Mutating an antibody Fv against a TonB C-terminal domain protein

The target is a TonB C-terminal domain-containing protein from Flavobacterium, possibly just one domain of it. The site spans helix, strands and loops, mixing hydrophobic side chains, exposed backbone and basic residues. All structures here are models, and every effect on binding comes from a calculation rather than an experiment.

Target: MKIIYTVLFCCVTLFVKAQETNQPTEIIESTYSLASLEEKPEFPGGISEFYKYIGQNFKAPKDKKFPGGRVIVSFVIEKDGSVTEVKILKDCGFGTAEEAKRVLLNCPKWKPATQKNVPVRCQFGLPIALAAN

Starting Fv: VH: QVQLVESGGGLVQPGRSLRLSCAASGFTLGIHVMHWVRQVPGKGLEWVSGILQIRNKKVYADFVKGRFTIARDNAKNSLFLQMNSLRAEDTALYYCAKDPDFGYQFHYAMDVWGQGTTVTVSS VL: AIQMTQSPSSLSASVGDRVTITCRTSQTIKDDLNWYQQKPGKAPKLLIYDSKNLQSGVPSRFSGSGYGTDFTLTISSLQPEDFATYFCQQEKDVSLAFGQGTKVEIK

The predicted pose of the binder on its target:
Amino acid sequence: MKIIYTVLFCCVTLFVKAQETNQPTEIIESTYSLASLEEKPEFPGGISEFYKYIGQNFKAPKDKKFPGGRVIVSFVIEKDGSVTEVKILKDCGFGTAEEAKRVLLNCPKWKPATQKNVPVRCQFGLPIALAAN
Amino acid sequence: QVQLVESGGGLVQPGRSLRLSCAASGFTLGIHVMHWVRQVPGKGLEWVSGILQIRNKKVYADFVKGRFTIARDNAKNSLFLQMNSLRAEDTALYYCAKDPDFGYQFHYAMDVWGQGTTVTVSS
Amino acid sequence: AIQMTQSPSSLSASVGDRVTITCRTSQTIKDDLNWYQQKPGKAPKLLIYDSKNLQSGVPSRFSGSGYGTDFTLTISSLQPEDFATYFCQQEKDVSLAFGQGTKVEIK
Repeated sequence: MKIIYTVLFCCVTLFVKAQETNQPTEIIESTYSLASLEEKPEFPGGISEFYKYIGQNFKAPKDKKFPGGRVIVSFVIEKDGSVTEVKILKDCGFGTAEEAKRVLLNCPKWKPATQKNVPVRCQFGLPIALAAN
Repeated sequence: QVQLVESGGGLVQPGRSLRLSCAASGFTLGIHVMHWVRQVPGKGLEWVSGILQIRNKKVYADFVKGRFTIARDNAKNSLFLQMNSLRAEDTALYYCAKDPDFGYQFHYAMDVWGQGTTVTVSS
Repeated sequence: AIQMTQSPSSLSASVGDRVTITCRTSQTIKDDLNWYQQKPGKAPKLLIYDSKNLQSGVPSRFSGSGYGTDFTLTISSLQPEDFATYFCQQEKDVSLAFGQGTKVEIK
């Protein structure tokens, strides 16, 4: 009697504690600034190859009225090296912001940033200077 | 240590040519937007020319179009300004300047300047 | 091209004074305006970018404001090292333009 009661009480107590555990806390992934990183992200072949990729794939406006300008883009390089969360910080019109998004969302995967040898998400800023037609 | 050093200035007669050089150290010049800016002594700054990252596109102020050519040589980590058909009004101190590093600064401004090289065009 | 007009062309001030310099543009440039300081015999130095953002290593007595066509550089308490010429510069397009400069002198 006494032994059976003690065993049942321990099982109920463990079961109740397990059920009182809250559901998993949603993990919000941190995004590192480039300046805070031990190992920065790298485009395959380096940053010069990234600008070459942009030059080969960016369709400049054909409108003769395009005065040129600067598009400033922010994006995230994910832990797997993919580019996401493309935001236009400065737009010079003529469809250049939309074209910048298209080119960046389709770029090859980067070597991701690491912090203490762990891949992390990294925010990256890219100024794109475009000449007038 | 990021540095720009201009050279090639001097005294020349109107109608002659000069080639200015700008040697970069501490960074890779070929992946930045680079500029030439001039200043008449005691006067304001005047943008002359730029070379962009995308396709090395070259841009010029109207007052130098057809006379000046900007170029760079990545093997020498150097920027150049070929100045032809020089005029007295081209007399100035010529600076080269660099736009900010990409990646963590989200602005355009000339954050690194050389000390300049003087061009005097006079008979 | 975008025309840049600074005011005043020069001013005289004492150490500790509050100094205000303005820059006006011929068309809207939103916040795409930079400020440079140039001391005699030296290259220009970037102070303020995008109208109001302080460049790294620049003292907090410098501040910038403005949007559209009217911009202001303020030095809250002028120091001896602040006697220089100040230039505004638009960054809206790759064909850059500078203001004519404002010389700040000791008086």

Numbering runs sequentially along each chain. Binder residues are marked VH or VL, and unmarked residues belong to the target. Each mutant is made from, and compared with, the working design, meaning the best so far.

Problem: VH Q53, in CDR-H2, packs against and hydrogen-bonds to target Y51. What does VH Q53P do?

Solution: Predicted affinity is far lower, and the model finds no reliable binding arrangement. Proline lacks glutamine's hydrogen-bonding groups and may distort the loop.

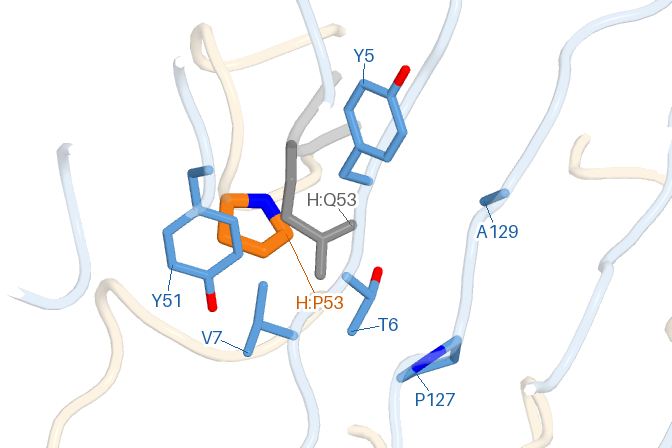
VH Q53P near target Y51, P127 and A129, with the old side chain gray, the new one orange and target residues blue. Each close-up shows one of several predicted models, with close polar atoms joined by dashes; only those that persist from model to model count as bonds in the text.

Problem: VH R55, in CDR-H2, lies against target G55 and hydrogen-bonds to the backbone of G55 and F58. How does VH R55L fare?

Solution: Computed binding goes down. Leucine still touches G55, but its side chain cannot hydrogen-bond. The Fv shifts and VH G103 loses its backbone bond to G125, suggesting that arginine helps position the binder.

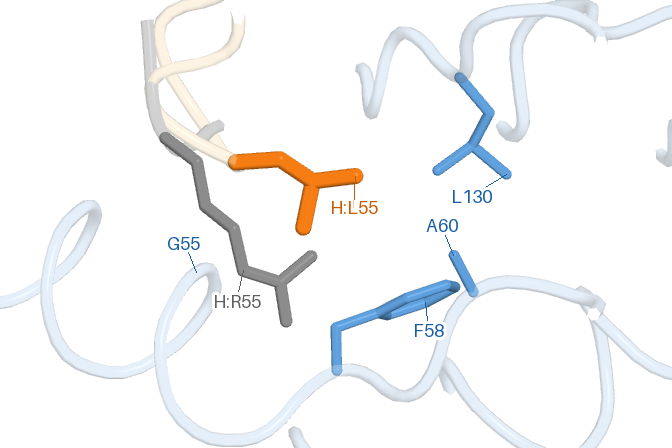
VH R55L with target G55 and F58.

Problem: VH Y104, in CDR-H3, rests on target L34. What follows from VH Y104E?

Solution: The mutation is predicted to be beneficial and enters the working design. Glutamate touches both L34 and A35, although the salt bridge from VL E91 to K90 drops out of this model. The ring seems unnecessary, but the contacts do not clearly explain the gain.

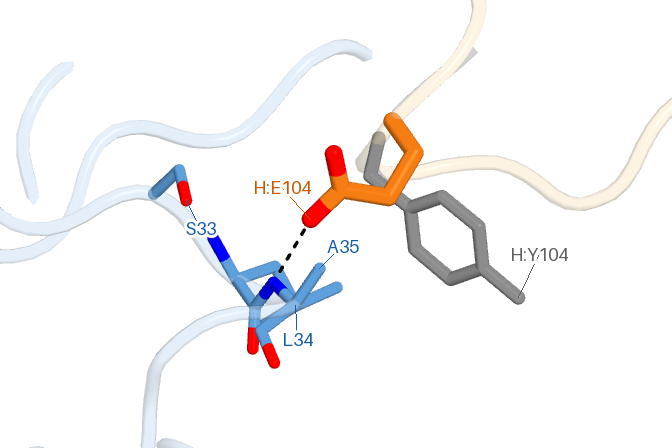
VH Y104E with target S33, L34 and A35.

Problem: VH I31, in CDR-H1, contacts target I47, S48 and Y51. VH Y108, in CDR-H3, covers R70, I72, P127 and I128 and hydrogen-bonds to the backbone of V71 and I128. What happens with VH I31T plus VH Y108A?

Solution: Predicted affinity is higher, and both are kept. Threonine preserves isoleucine's contacts, alanine only grazes R70, I72 and P127, and VH F106 gains Q123 and F124. Removing bulk may let CDR-H3 settle differently, but neither mutation can be credited alone.

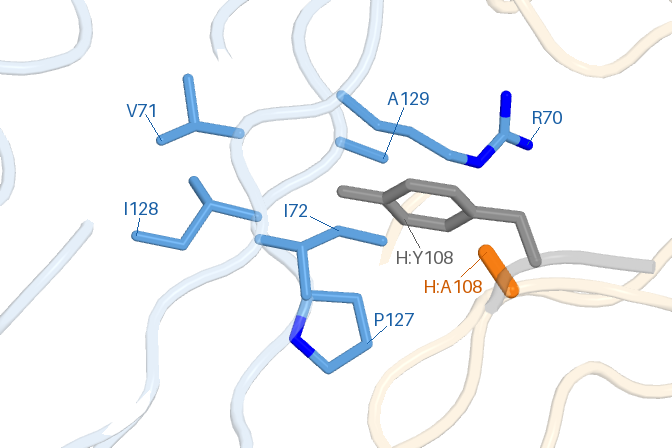
VH Y108A with target R70, V71, I72, P127 and I128.

Problem: VH F106, in CDR-H3, now sits against target L89, Q123, F124 and G125. Does VH F106V help or hurt?

Solution: It is expected to help, and joins the working design. Valine packs against Y32 and L89. Elsewhere, VH D99 forms a salt bridge with R70, VH D101 hydrogen-bonds to Y51, and VH Q53 bonds to the P127 backbone. The smaller side chain plausibly lets these polar groups reach their partners.

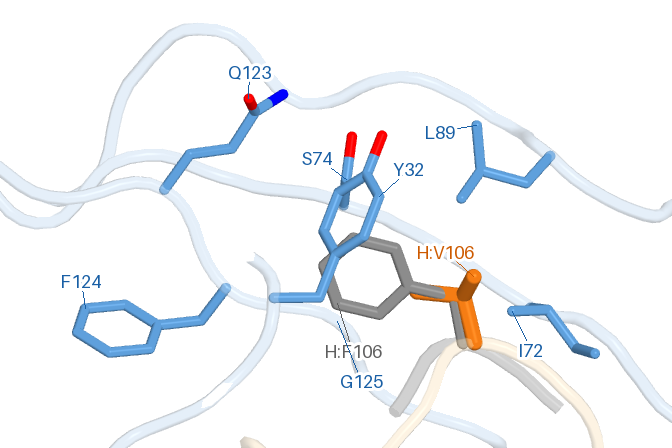
VH F106V with target Y32, L89, Q123, F124 and G125.

Problem: In CDR-L3, VL E91 touches target R70 and again forms a salt bridge with K90, while VL D93 touches P67. What is the effect of VL E91S with VL D93T?

Solution: The predicted effect is negative. Serine barely reaches R70, and threonine only brushes P67 and R70. VL D31 picks up a salt bridge to K90, but removing two acids beside a basic patch probably costs more. Their separate shares are unknown.

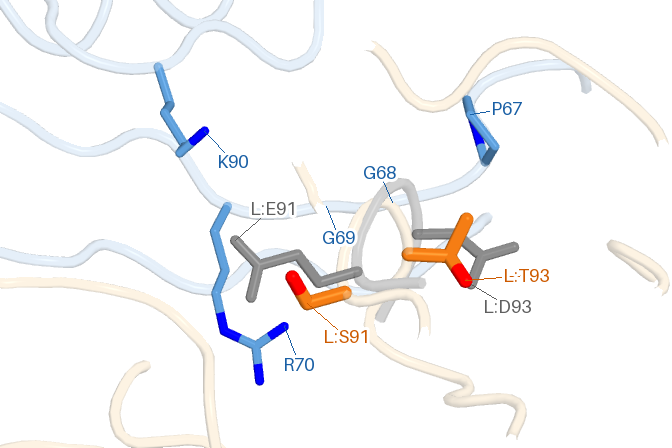
VL E91S and VL D93T with target P67, R70 and K90.

Problem: VH Q53 now contacts target Y51 and bonds to the P127 backbone, while VL V94, in CDR-L3, skims P67 to R70 and L130 to A132. How do VH Q53P and VL V94T fare together?

Solution: Computed binding goes down sharply. Threonine settles against G68. Proline keeps the Y51 contact but loses the P127 bond, and VH D101 leaves Y51. Given its earlier result, proline is the likelier cause.

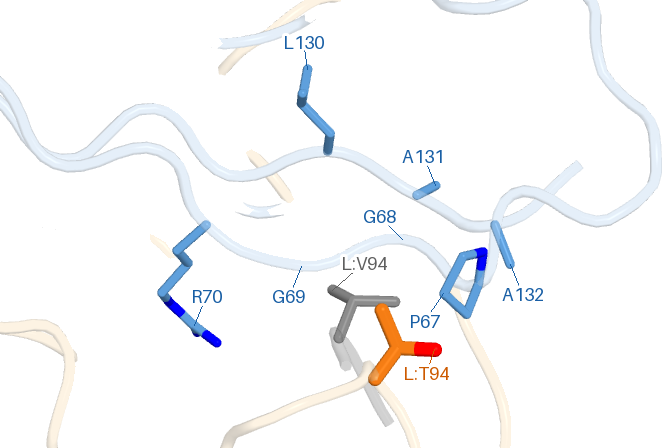
VL V94T with target P67 to R70 and L130 to A132.

Problem: VL D32, in CDR-L1, packs against target K90 and forms a salt bridge with it. What does VL D32N do?

Solution: It is predicted to be deleterious. Asparagine still touches K90 and hydrogen-bonds to it. Since the shape hardly changes, the missing charge is the likely reason.

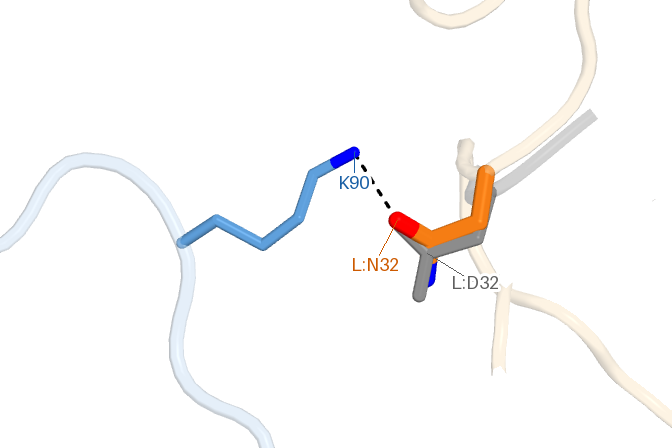
VL D32N with target K90.

Problem: VL K92, in CDR-L3, lightly touches target G68 and G69. What about VL K92Y?

Solution: Predicted affinity is lower. Tyrosine only grazes G69, while the VH D99 salt bridge to R70 and the VH G103 backbone bond to L34 disappear. The ring may disturb neighboring loops without finding a surface of its own.

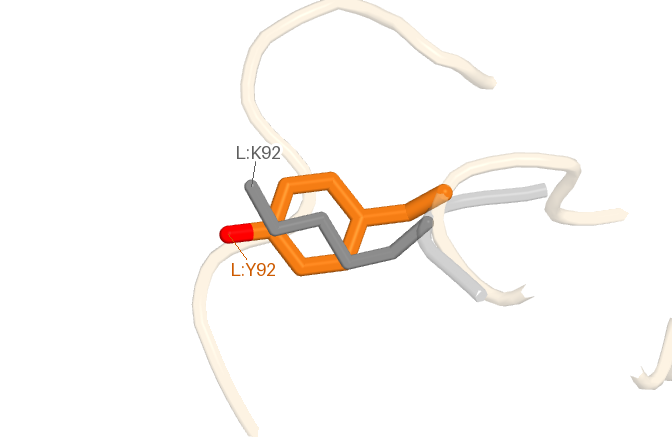
VL K92Y, with no target residue close enough to be drawn.

Problem: VH I54, in CDR-H2, packs against target Y51 and I54, and VL D32 pairs with K90. What follows from VH I54V plus VL D32E?

Solution: The predicted effect is strongly negative. Valine loses Y51 and makes only glancing contacts, while glutamate touches K90 without a salt bridge. Both changes look conservative, but side-chain length may matter at either position.

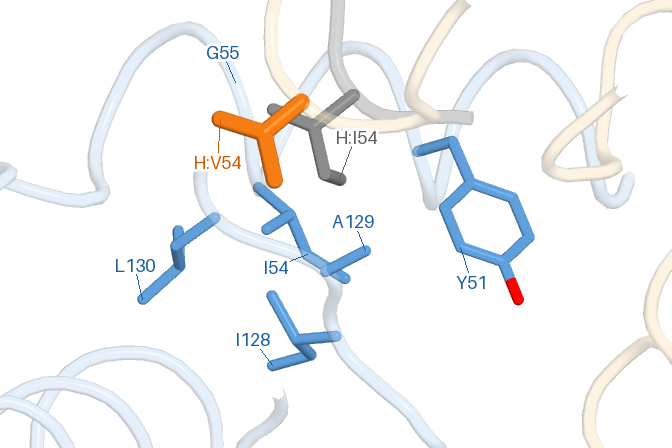
VH I54V with target Y51, I54, G55 and I128.

Problem: With VH Q53 engaging target Y51 and P127, what does VH Q53P alone do to the current working design?

Solution: It is expected to hurt badly. Proline stays against Y51, but the P127 bond goes, as do the links from VH D99 to R70 and VH D101 to Y51. Glutamine appears to support a wider polar network.

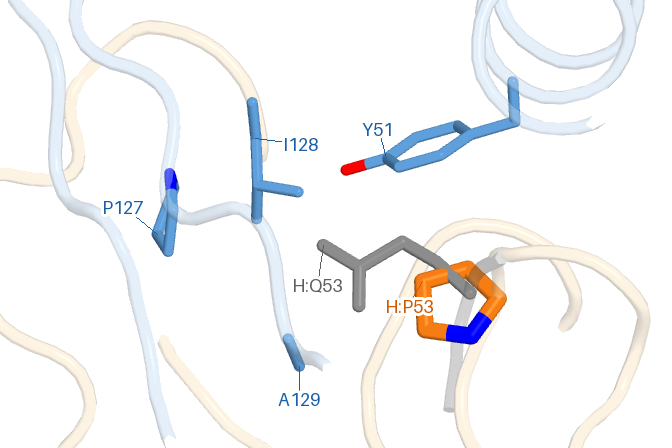
VH Q53P with target Y51, P127, I128 and A129.

Problem: VH I54 rests on target Y51 and I54, and VL E91 engages R70 and K90. How does VH I54V with VL E91S fare?

Solution: Predicted affinity is much lower. Valine barely meets the helix, serine trades the K90 salt bridge for a backbone hydrogen bond with R70, and VH Q53 loses P127. Looser packing and lost charge could both contribute.

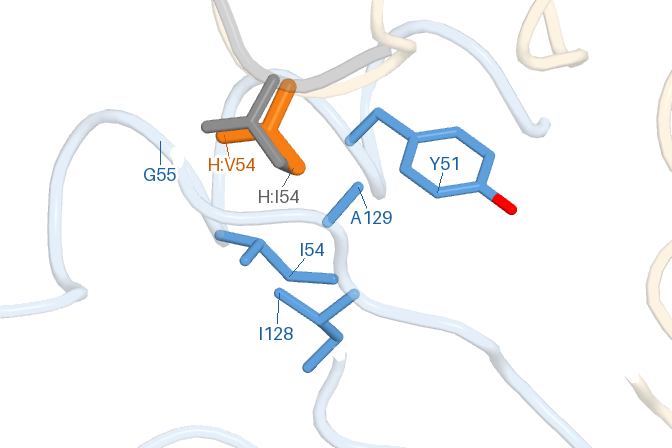
VH I54V with target Y51, I54, G55 and I128.

Problem: What does VH I54V do by itself, at that same contact with target Y51 and I54?

Solution: Computed binding goes down steeply. Valine merely brushes G55 and I128, and the Fv shifts. VH Q53 loses its P127 bond, and VH F102 loses F75 and W110. Isoleucine's extra carbon probably seats the loop against the helix, and its loss could explain both double mutants containing this valine.

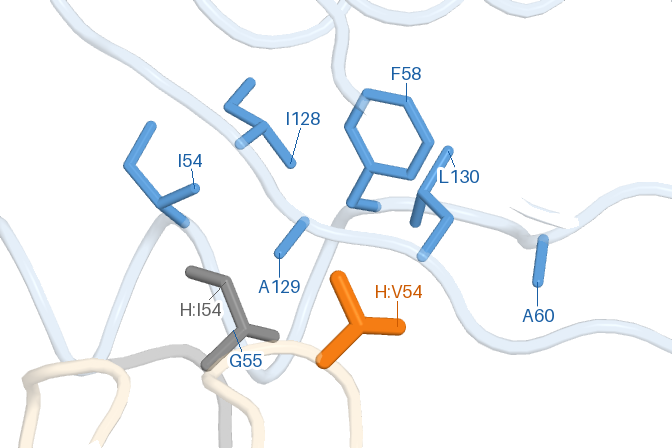
VH I54V with target I54, G55 and I128.

Problem: VH Q53 contacts target Y51 and P127, and VL K92 skims G68 and G69. What happens with VH Q53P plus VL K92Y?

Solution: The pair is predicted to be highly deleterious. Proline touches Y51, and tyrosine grazes G69 and R70. VL K30 gains a bond to the D91 backbone, but VH D99 and VH D101 lose their partners, as with proline alone, which probably accounts for most of the drop.

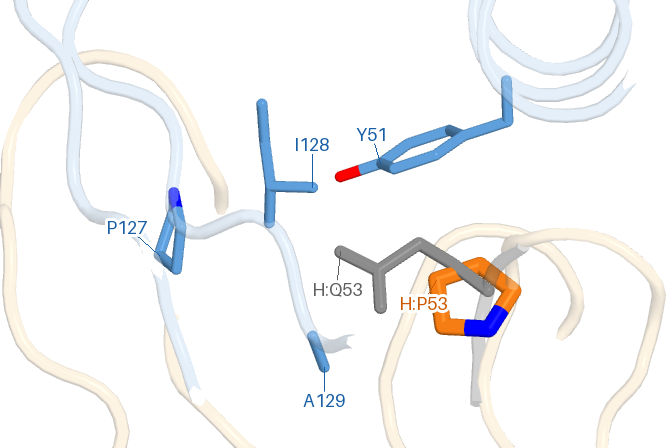
VH Q53P with target Y51, P127, I128 and A129.

Problem: VH G30, in CDR-H1, has no consistent target contact. What does VH G30D do?

Solution: It is expected to hurt. Aspartate gains a hydrogen bond to S48, but VH G103 loses its backbone bond to L34. Glycine may allow a loop shape that aspartate disfavors, though the contacts leave this open.

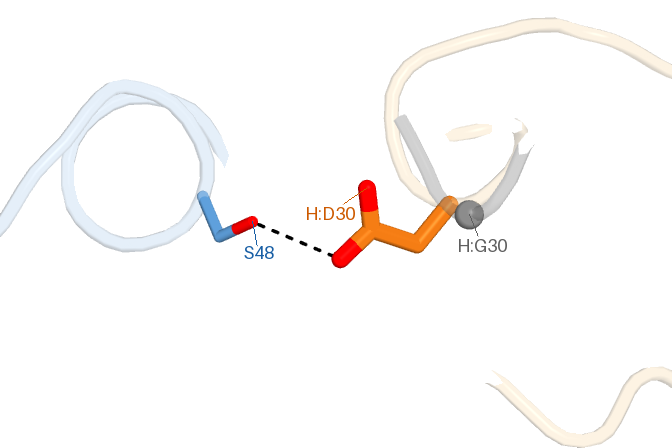
VH G30D with target S48.

The best design overall carries VH I31T, Y104E, F106V and Y108A, with VL unchanged. Its interface is modelled with confidence, and its predicted affinity is far higher than at the start.

Final Fv: VH: QVQLVESGGGLVQPGRSLRLSCAASGFTLGTHVMHWVRQVPGKGLEWVSGILQIRNKKVYADFVKGRFTIARDNAKNSLFLQMNSLRAEDTALYYCAKDPDFGEQVHAAMDVWGQGTTVTVSS VL: AIQMTQSPSSLSASVGDRVTITCRTSQTIKDDLNWYQQKPGKAPKLLIYDSKNLQSGVPSRFSGSGYGTDFTLTISSLQPEDFATYFCQQEKDVSLAFGQGTKVEIK

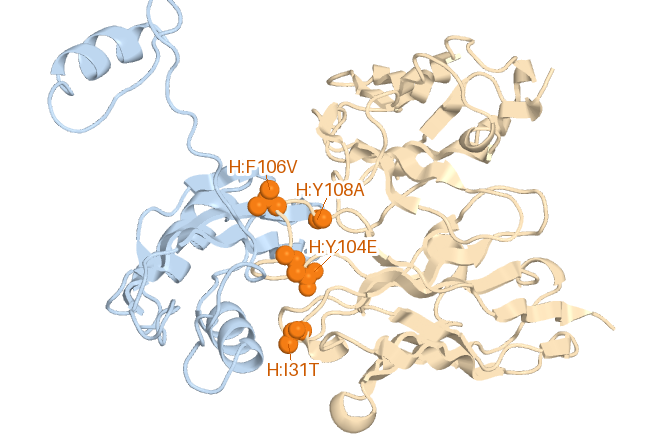
The final complex, with the target pale blue, the binder pale orange and side chains that differ from the start as orange spheres.

Against the target helix, the predictions favor an intact CDR-H2: isoleucine at VH 54 to pack on Y51 and I54, glutamine at VH 53 to meet Y51 and the P127 backbone, and arginine at VH 55 to bond to the G55 backbone. Around target K90 they favor acids, supplied by VL D32, VL D50 and VL E91.

In CDR-H3 they favor glutamate over tyrosine at VH 104 and valine over phenylalanine at VH 106, as well as alanine at VH 108 when paired with VH T31. The final model also places VH F102 among hydrophobic target residues including L34, I47, F75, W110 and F124, with VH G103 bonding to target backbone, VH D99 to R70 and VH D101 to Y51, though none of these was mutated.

The predictions argue against proline at VH 53, valine at VH 54, leucine at VH 55, aspartate at VH 30, tyrosine at VL 92, and neutralizing the acids facing K90.